# A minibinder on the face of a DWNN domain

The surface we are looking at is a patch of beta strands and neighbouring loops on a DWNN domain-containing protein from Euteleostomi. Two adjacent arginines run through it, with a phenylalanine, a proline and several polar loop residues around them. A helical minibinder of 82 residues covers this patch. Every structure and outcome here is computed by a prediction model, with no binding measured.

The target sequence is: MSYIHYKFASKLAYGTVIFNEPLISLSVLKREIMSREKLSAKHCKLQIFNAQTQKEYISEEDLIPKNSSVTVRRVPLLDVKTSNKTSVQYVLPFTG

The starting binder is: SKEVERLEKELYKLIDEMDKRIKENPKGKVYEKELLIVVSDFDDYLMNKEEMKSSVEELIEFLNILIKKLKNILKKIIKAEQ

Backbone model:
């Protein structure tokens, strides 16, 4: 049995994705996490980071080895018409 | 700082409660986008706080702003459940 251990940055609890291969693609991992957490693709998408390097997995074909730990962020889906305005209004506190 | 840690814990607790309420009652789901915008700000803070140059007082103010925003959204969610 192969495992990916995941933690949402904004949650204290951990989750686990179980699979039978030595590697899991980013796209499959995202789908499994969304399904397990009962999140709708209509409302959010995920960013997945390697927990130790903090590097984001970007390509949907990226392969993540079994027993990896990842940090997960929920990213809101913004309306196209208002998203430019809304994105500008949400200034990050550390962007100096 | 103990006050910063206390406020972080309050944010975790609020987010967990709001996530549970939205999962259990679809009437509150209309507010999920508002929740996730605040969650995204908290996520950015959590992932970058070691590199921040803000004073303890500035961090307390920022975290309290996020808490206030979450509590306002939670009131809307609870009202929608009625």
């Amino acid at each position: 049995m192969s495992y990916i251990h995941y933690k949402f940055a904004s949650k204290l609890a951990y989750g686990t994705v179980i699979f039978n291969e030595p590697l899991i693609s980013l796209s499959v991992l995202k789908r499994e996490i969304m399904s397990r957490e009962k999140l709708s693709a209509k409302h959010c998408k995920l960013q997945i980071f390697n927990a130790q390097t903090q590097k984001e997995y970007i390509s949907e074909e990226d392969l993540i080895p079994k027993n990896s730990s990842v940090t997960v962020r929920r990213v809101p889906l913004l309306d196209v018409k208002t998203s430019n305005k809304t994105s500008v209004q949400y200034v990050l506190p550390f962007t100096g | 700082s103990k006050e910063v840690e206390r406020l972080e814990k309050e944010l975790y607790k609020l987010i967990d409660e709001m996530d549970k309420r939205i999962k259990e009652n679809p009437k509150g789901k209309v507010y999920e986008k508002e929740l996730l915008i605040v969650v995204s700000d908290f996520d950015d803070y959590l992932m970058n706080k070691e590199e921040m140059k803000s004073s303890v007082e500035e961090l307390i103010e920022f975290l309290n702003i996020l808490i206030k925003k979450l509590k306002n959204i939670l009131k809307k969610i609870i009202k929608a459940e009625q």

Binder helix 2 supplies most of the contacts, with D43 and D44 both pairing with target R73, while helix 1 reaches the loop around target K11. Each design is made from, and compared with, the best one so far, which we call the parent sequence.

## Helix 2 along the strands

We begin with E32R in binder helix 2, and predicted affinity decreases sharply. The glutamate only grazes target L39 and H43, whereas the arginine lies against H43 and hydrogen-bonds to it. The binder also shifts, so the new bond may come at the expense of the overall fit.

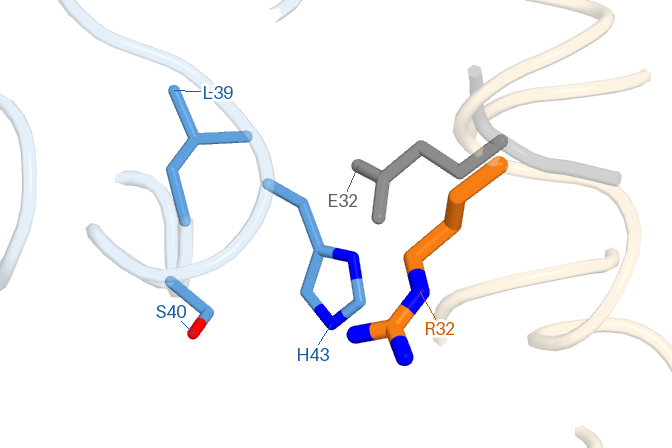
Binder mutation E32R, with the old side chain in gray, the new one in orange, and target L39, S40 and H43 in blue. Here and below, any dashes link polar atoms that lie close in one sampled model; the discussion ignores those that don't recur across predictions.

Further along the helix, D43A scores far below the parent sequence. The aspartate forms a salt bridge with target R73 and hydrogen-bonds to both the side chain and backbone of target S10. Alanine's methyl group can do none of this, and the binder can no longer be placed reliably, which suggests that this position is an anchor.

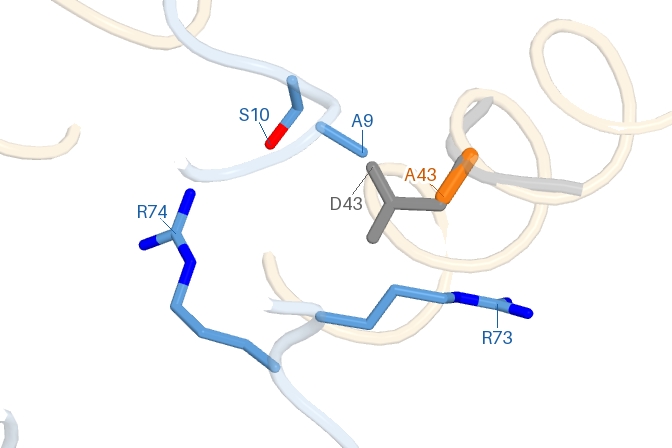
D43A laid onto the parent's pose, with target A9, S10, R73 and R74.

With L36F/I37V, predicted affinity decreases. Binder L36 rests on target R74 and P76, and phenylalanine extends that reach to target L39, H43 and C44. The valine settles against target P76, which the isoleunine only brushes. These added contacts do not explain the loss, and we cannot separate the two mutations.

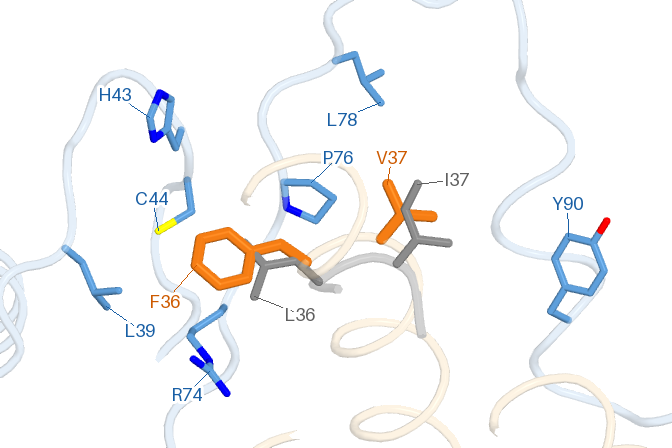
L36F/I37V among target L39, H43, C44, R74 and P76.

The pair D44V/L46F scores far below the parent sequence. Valine touches target R73 and F94 but cannot keep the aspartate's salt bridge to R73, while phenylalanine makes firmer contact with target A9. Binder D43 and S40 also lose their polar bonds to target R73, and binder D19 its bridge to target K11. Leaving that arginine without acidic partners is a plausible cost, although either mutation may contribute.

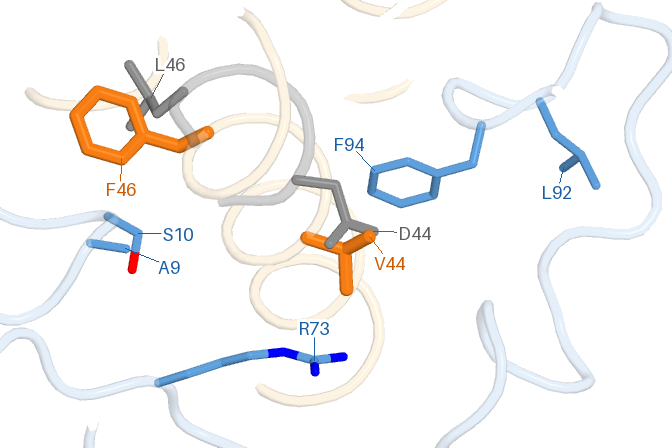
D44V/L46F with target A9, S10, R73 and F94.

Now take D43E, for which predicted affinity increases. Glutamate carries the same charge on a side chain one carbon longer. It keeps the salt bridge to target R73 and the hydrogen bond to the S10 side chain, gives up the bond to the S10 backbone, and gains both a salt bridge and a backbone hydrogen bond at target R74. The extra reach appears to let one acid serve both arginines. We carry D43E forward in the parent sequence.

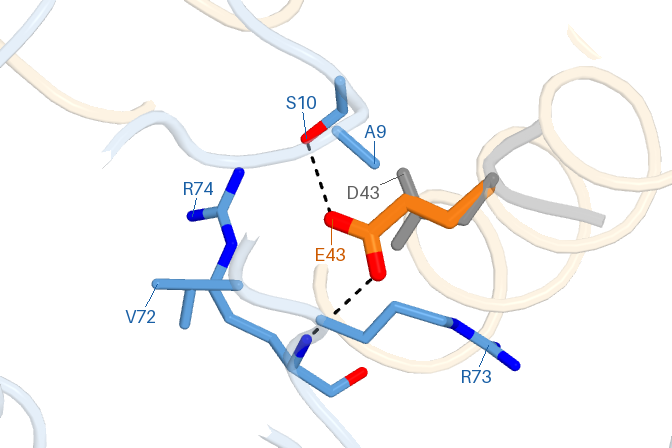
D43E beside target A9, S10, R73 and R74.

## Around the target's S10 loop

Y12E/E58L changes helices 1 and 3, and predicted affinity decreases steeply. Binder Y12 lies across target S10, K11 and L12, a loop that glutamate hardly reaches. Position 58 has no lasting target contact with either side chain. Elsewhere, binder E43 loses its bridge to target R73, and binder K33 its bond to the backbone of target L77. Lost loop packing may matter, though an effect of E58L on the binder itself remains possible.

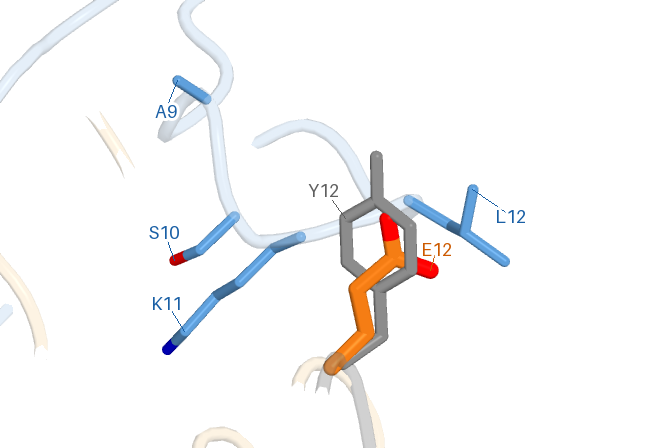
Y12E next to target S10, K11 and L12.

Reversing a charge with E43R gives a design that scores far below its parent. The glutamate pairs with target R73 and R74, and with arginine in its place no dependable binding arrangement emerges. Repulsion between the positive side chains is the likely reason.

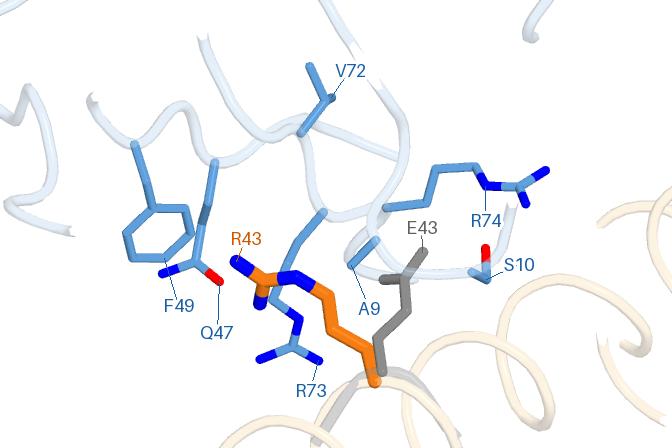
E43R laid onto the parent's pose, near target S10, F49, R73 and R74.

For Y12K/D41L, predicted affinity is essentially unchanged. Lysine covers target S10, K11 and L12 as tyrosine does, presumably with its long hydrocarbon stem, although its charge comes close to target K7. Binder D41 has no persistent partner, while leucine reaches target V88, V91 and L92. Meanwhile, the bridge from binder D16 to target K11 is among the contacts lost. Gains and losses may cancel, and neither mutation is kept.

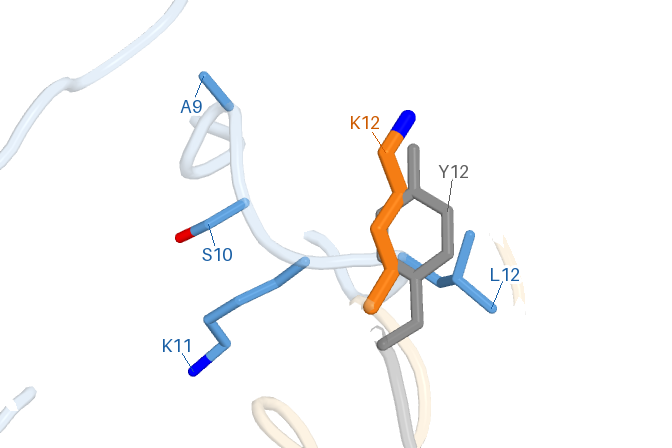
Y12K alongside target A9, S10, K11 and L12.

## The middle and flanks of helix 2

E32K/I37T brings a large decrease in predicted affinity. In the parent sequence, binder E32 hydrogen-bonds to target H43 and binder I37 sits against target P76. The new complex is too uncertain for us to read its contacts. Together with E32R, this hints that a positive charge is unwelcome at position 32, but putting a polar threonine against proline could also hurt.

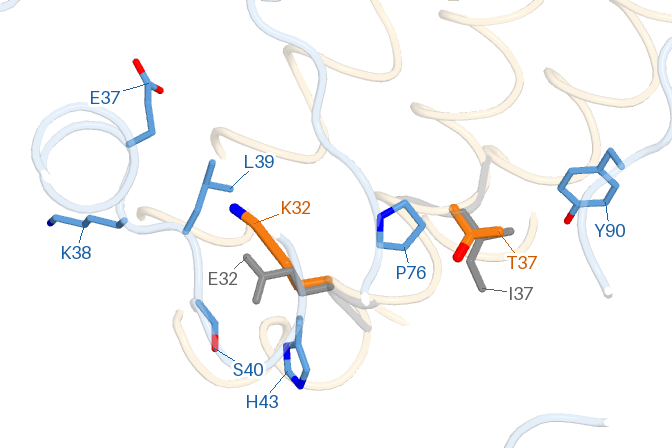
E32K/I37T laid onto the parent's pose, with target K38, L39, H43 and P76.

Next is E43V/K69H, which scores far below the parent sequence. Valine cannot reproduce the glutamate's bonds to target S10, R73 and R74, and the binder finds no convincing placement. Binder K69, in helix 3, has no regular contact with the target. Given the alanine and arginine results, we can reasonably suspect position 43.

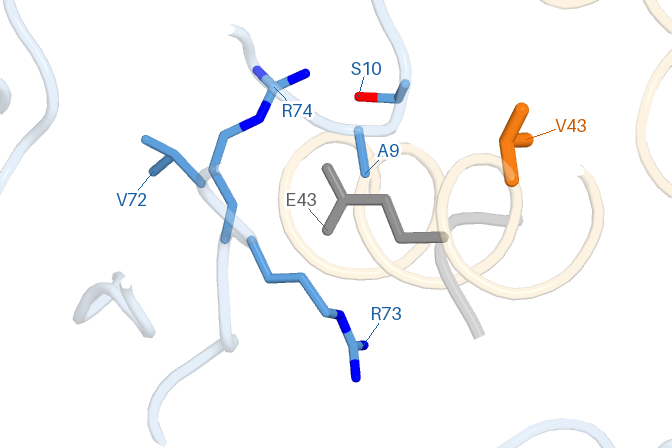
E43V laid onto the parent's pose, facing target S10, R73 and R74.

When V39W/M47Y brings in two aromatic rings, predicted affinity decreases greatly. Binder V39 only skims target S10 and R74, while binder M47 fits against target A9, F49 and R73. The rings may be too bulky for the helix to lie down, but without a trustworthy structure we cannot say which is responsible.

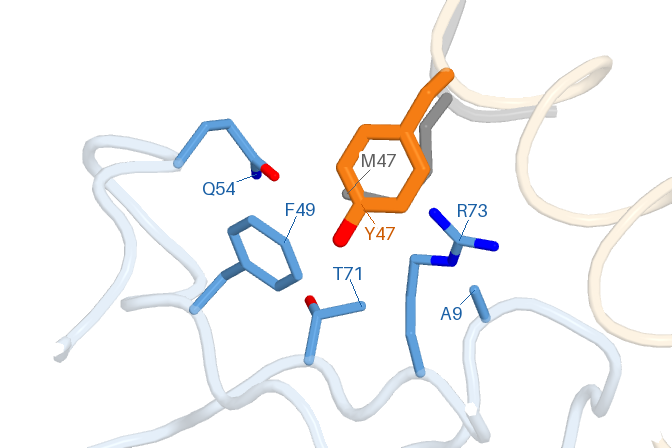
M47Y laid onto the parent's pose, with target A9, F49, T71 and R73.

The single mutation K33G scores below the parent sequence. Lysine leans on target H43 and hydrogen-bonds to the backbone of target L77. Glycine keeps neither contact, and binder E43 also loses its bridge to target R73. The missing side chain probably matters, and glycine may loosen the helix as well.

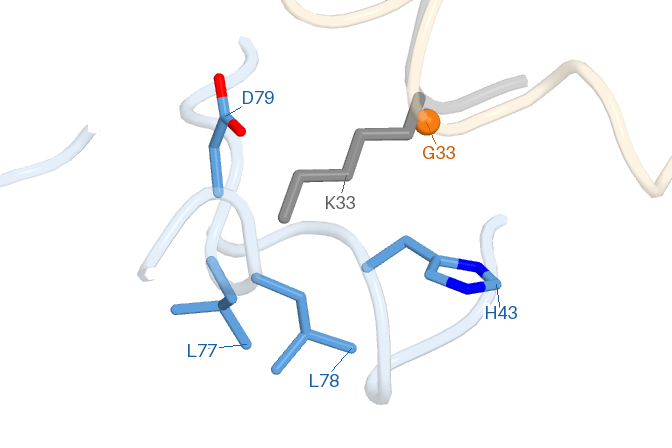
K33G near target H43, L77, L78 and D79.

With K33R/M47L, predicted affinity increases. Arginine preserves the lysine's contacts with target H43 and the L77 backbone. Leucine keeps the methionine's contacts with target A9, F49 and R73 and adds T71, so a compact, branched side chain may suit this largely nonpolar spot.

The binder also shifts. Its L36 regains target P76 and its S40 bonds to the backbone of target R74, while helix 1 gives up salt bridges from D16 to target K11 and from D19 to target R74. Neither mutation is tested alone, so the credit belongs to the pair, and both join the parent sequence.

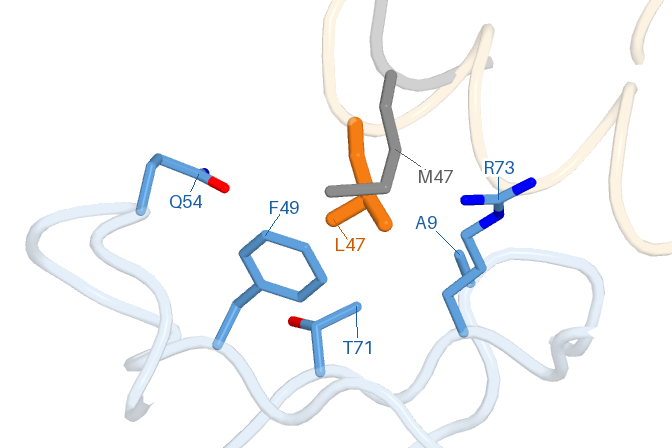
M47L with target A9, F49, T71 and R73.

## Around target R73 and R74

V39E/L47R scores far below this parent. Glutamate turns the valine's glancing contact with target R74 into a salt bridge. Arginine, however, loses the leucine's packing against target A9, F49 and T71 and puts a positive charge beside target R73, and the binder moves. Those costs seem to outweigh anything the new bridge offers.

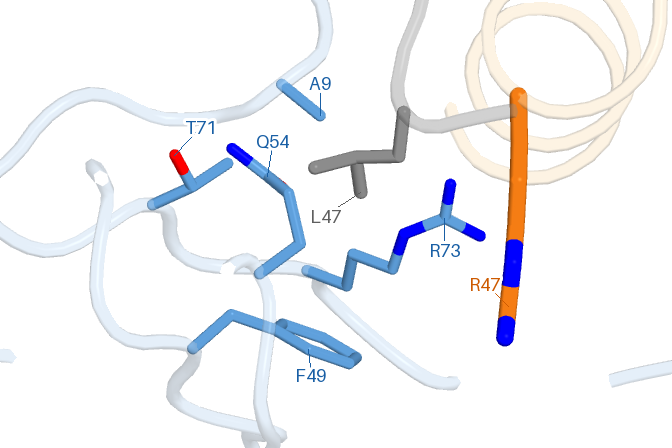
L47R beside target A9, F49, T71 and R73.

For D44T, predicted affinity decreases markedly. Threonine offers target R73 a hydrogen bond in place of the aspartate's salt bridge. The binder changes position, and its S40 backbone lets go of that arginine. Because this mutation stands alone, it is our clearest sign that a neutral polar group does not replace the charge at position 44.

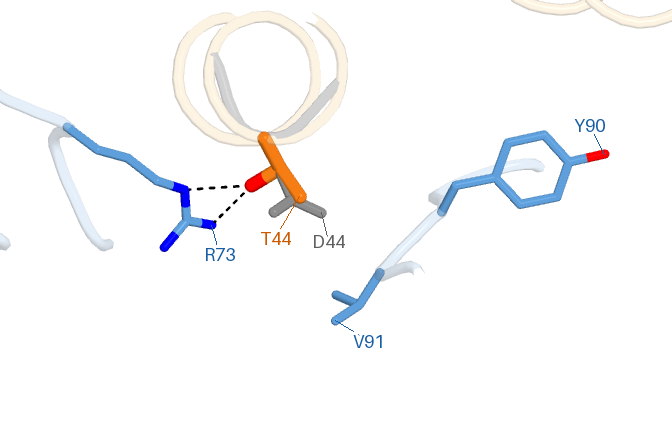
D44T, with the old binder laid onto the new pose, near target R73, Y90 and V91.

The combination R33G/D44T scores far below the parent sequence. Glycine drops the arginine's contacts with target H43 and L77, and threonine again trades the salt bridge to target R73 for a hydrogen bond. In the shifted complex, binder D19 pairs with target R74 and binder D41 bonds to target Y90, apparently without making up the loss. This agrees with the separate results for glycine and threonine at these positions.

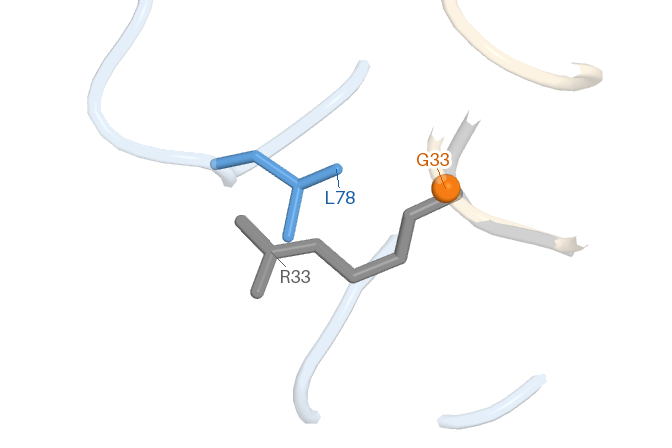
R33G, with the old binder laid onto the new pose, near target L78.

## The interface as a whole

The best design overall carries K33R/D43E/M47L. It scores far above the starting binder, and its interface is predicted with confidence.

Its sequence is: SKEVERLEKELYKLIDEMDKRIKENPKGKVYERELLIVVSDFEDYLLNKEEMKSSVEELIEFLNILIKKLKNILKKIIKAEQ

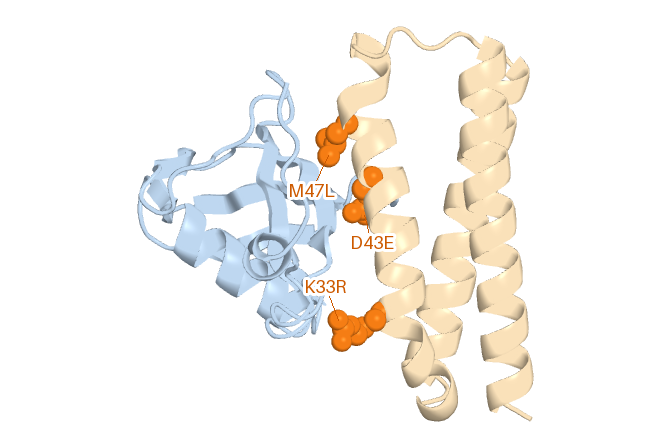
The final complex, with the target in pale blue, the binder in pale orange, and the side chains of K33R/D43E/M47L as orange spheres.

So what does this target want from a binder? The predictions favor a helix that presents two neighbouring acids to target R73 and R74. Glutamate is preferred at binder position 43, where it ends up bonding to target S10 and R74, and aspartate at position 44 pairs with target R73.

Around those acids, they favor moderately sized nonpolar side chains, with binder L47 against target A9, F49 and T71, and binder L36 and I37 over target P76. Binder S40 adds hydrogen bonds at the arginines, and a long basic side chain at position 33 reaches the backbone of target L77. On helix 1, D19 pairs with target K11, and position 12 seems to need a side chain that can lie against the target's S10 loop.

The predictions argue against removing either central acid, placing glycine at binder position 33 or putting arginine at 32. Less directly, because the evidence comes from paired mutations, they discourage a positive charge at 47 and extra aromatic bulk along the contact face of helix 2. Several designs gain contacts and still score below their parent, so we should judge each new contact by what happens to the rest of the interface.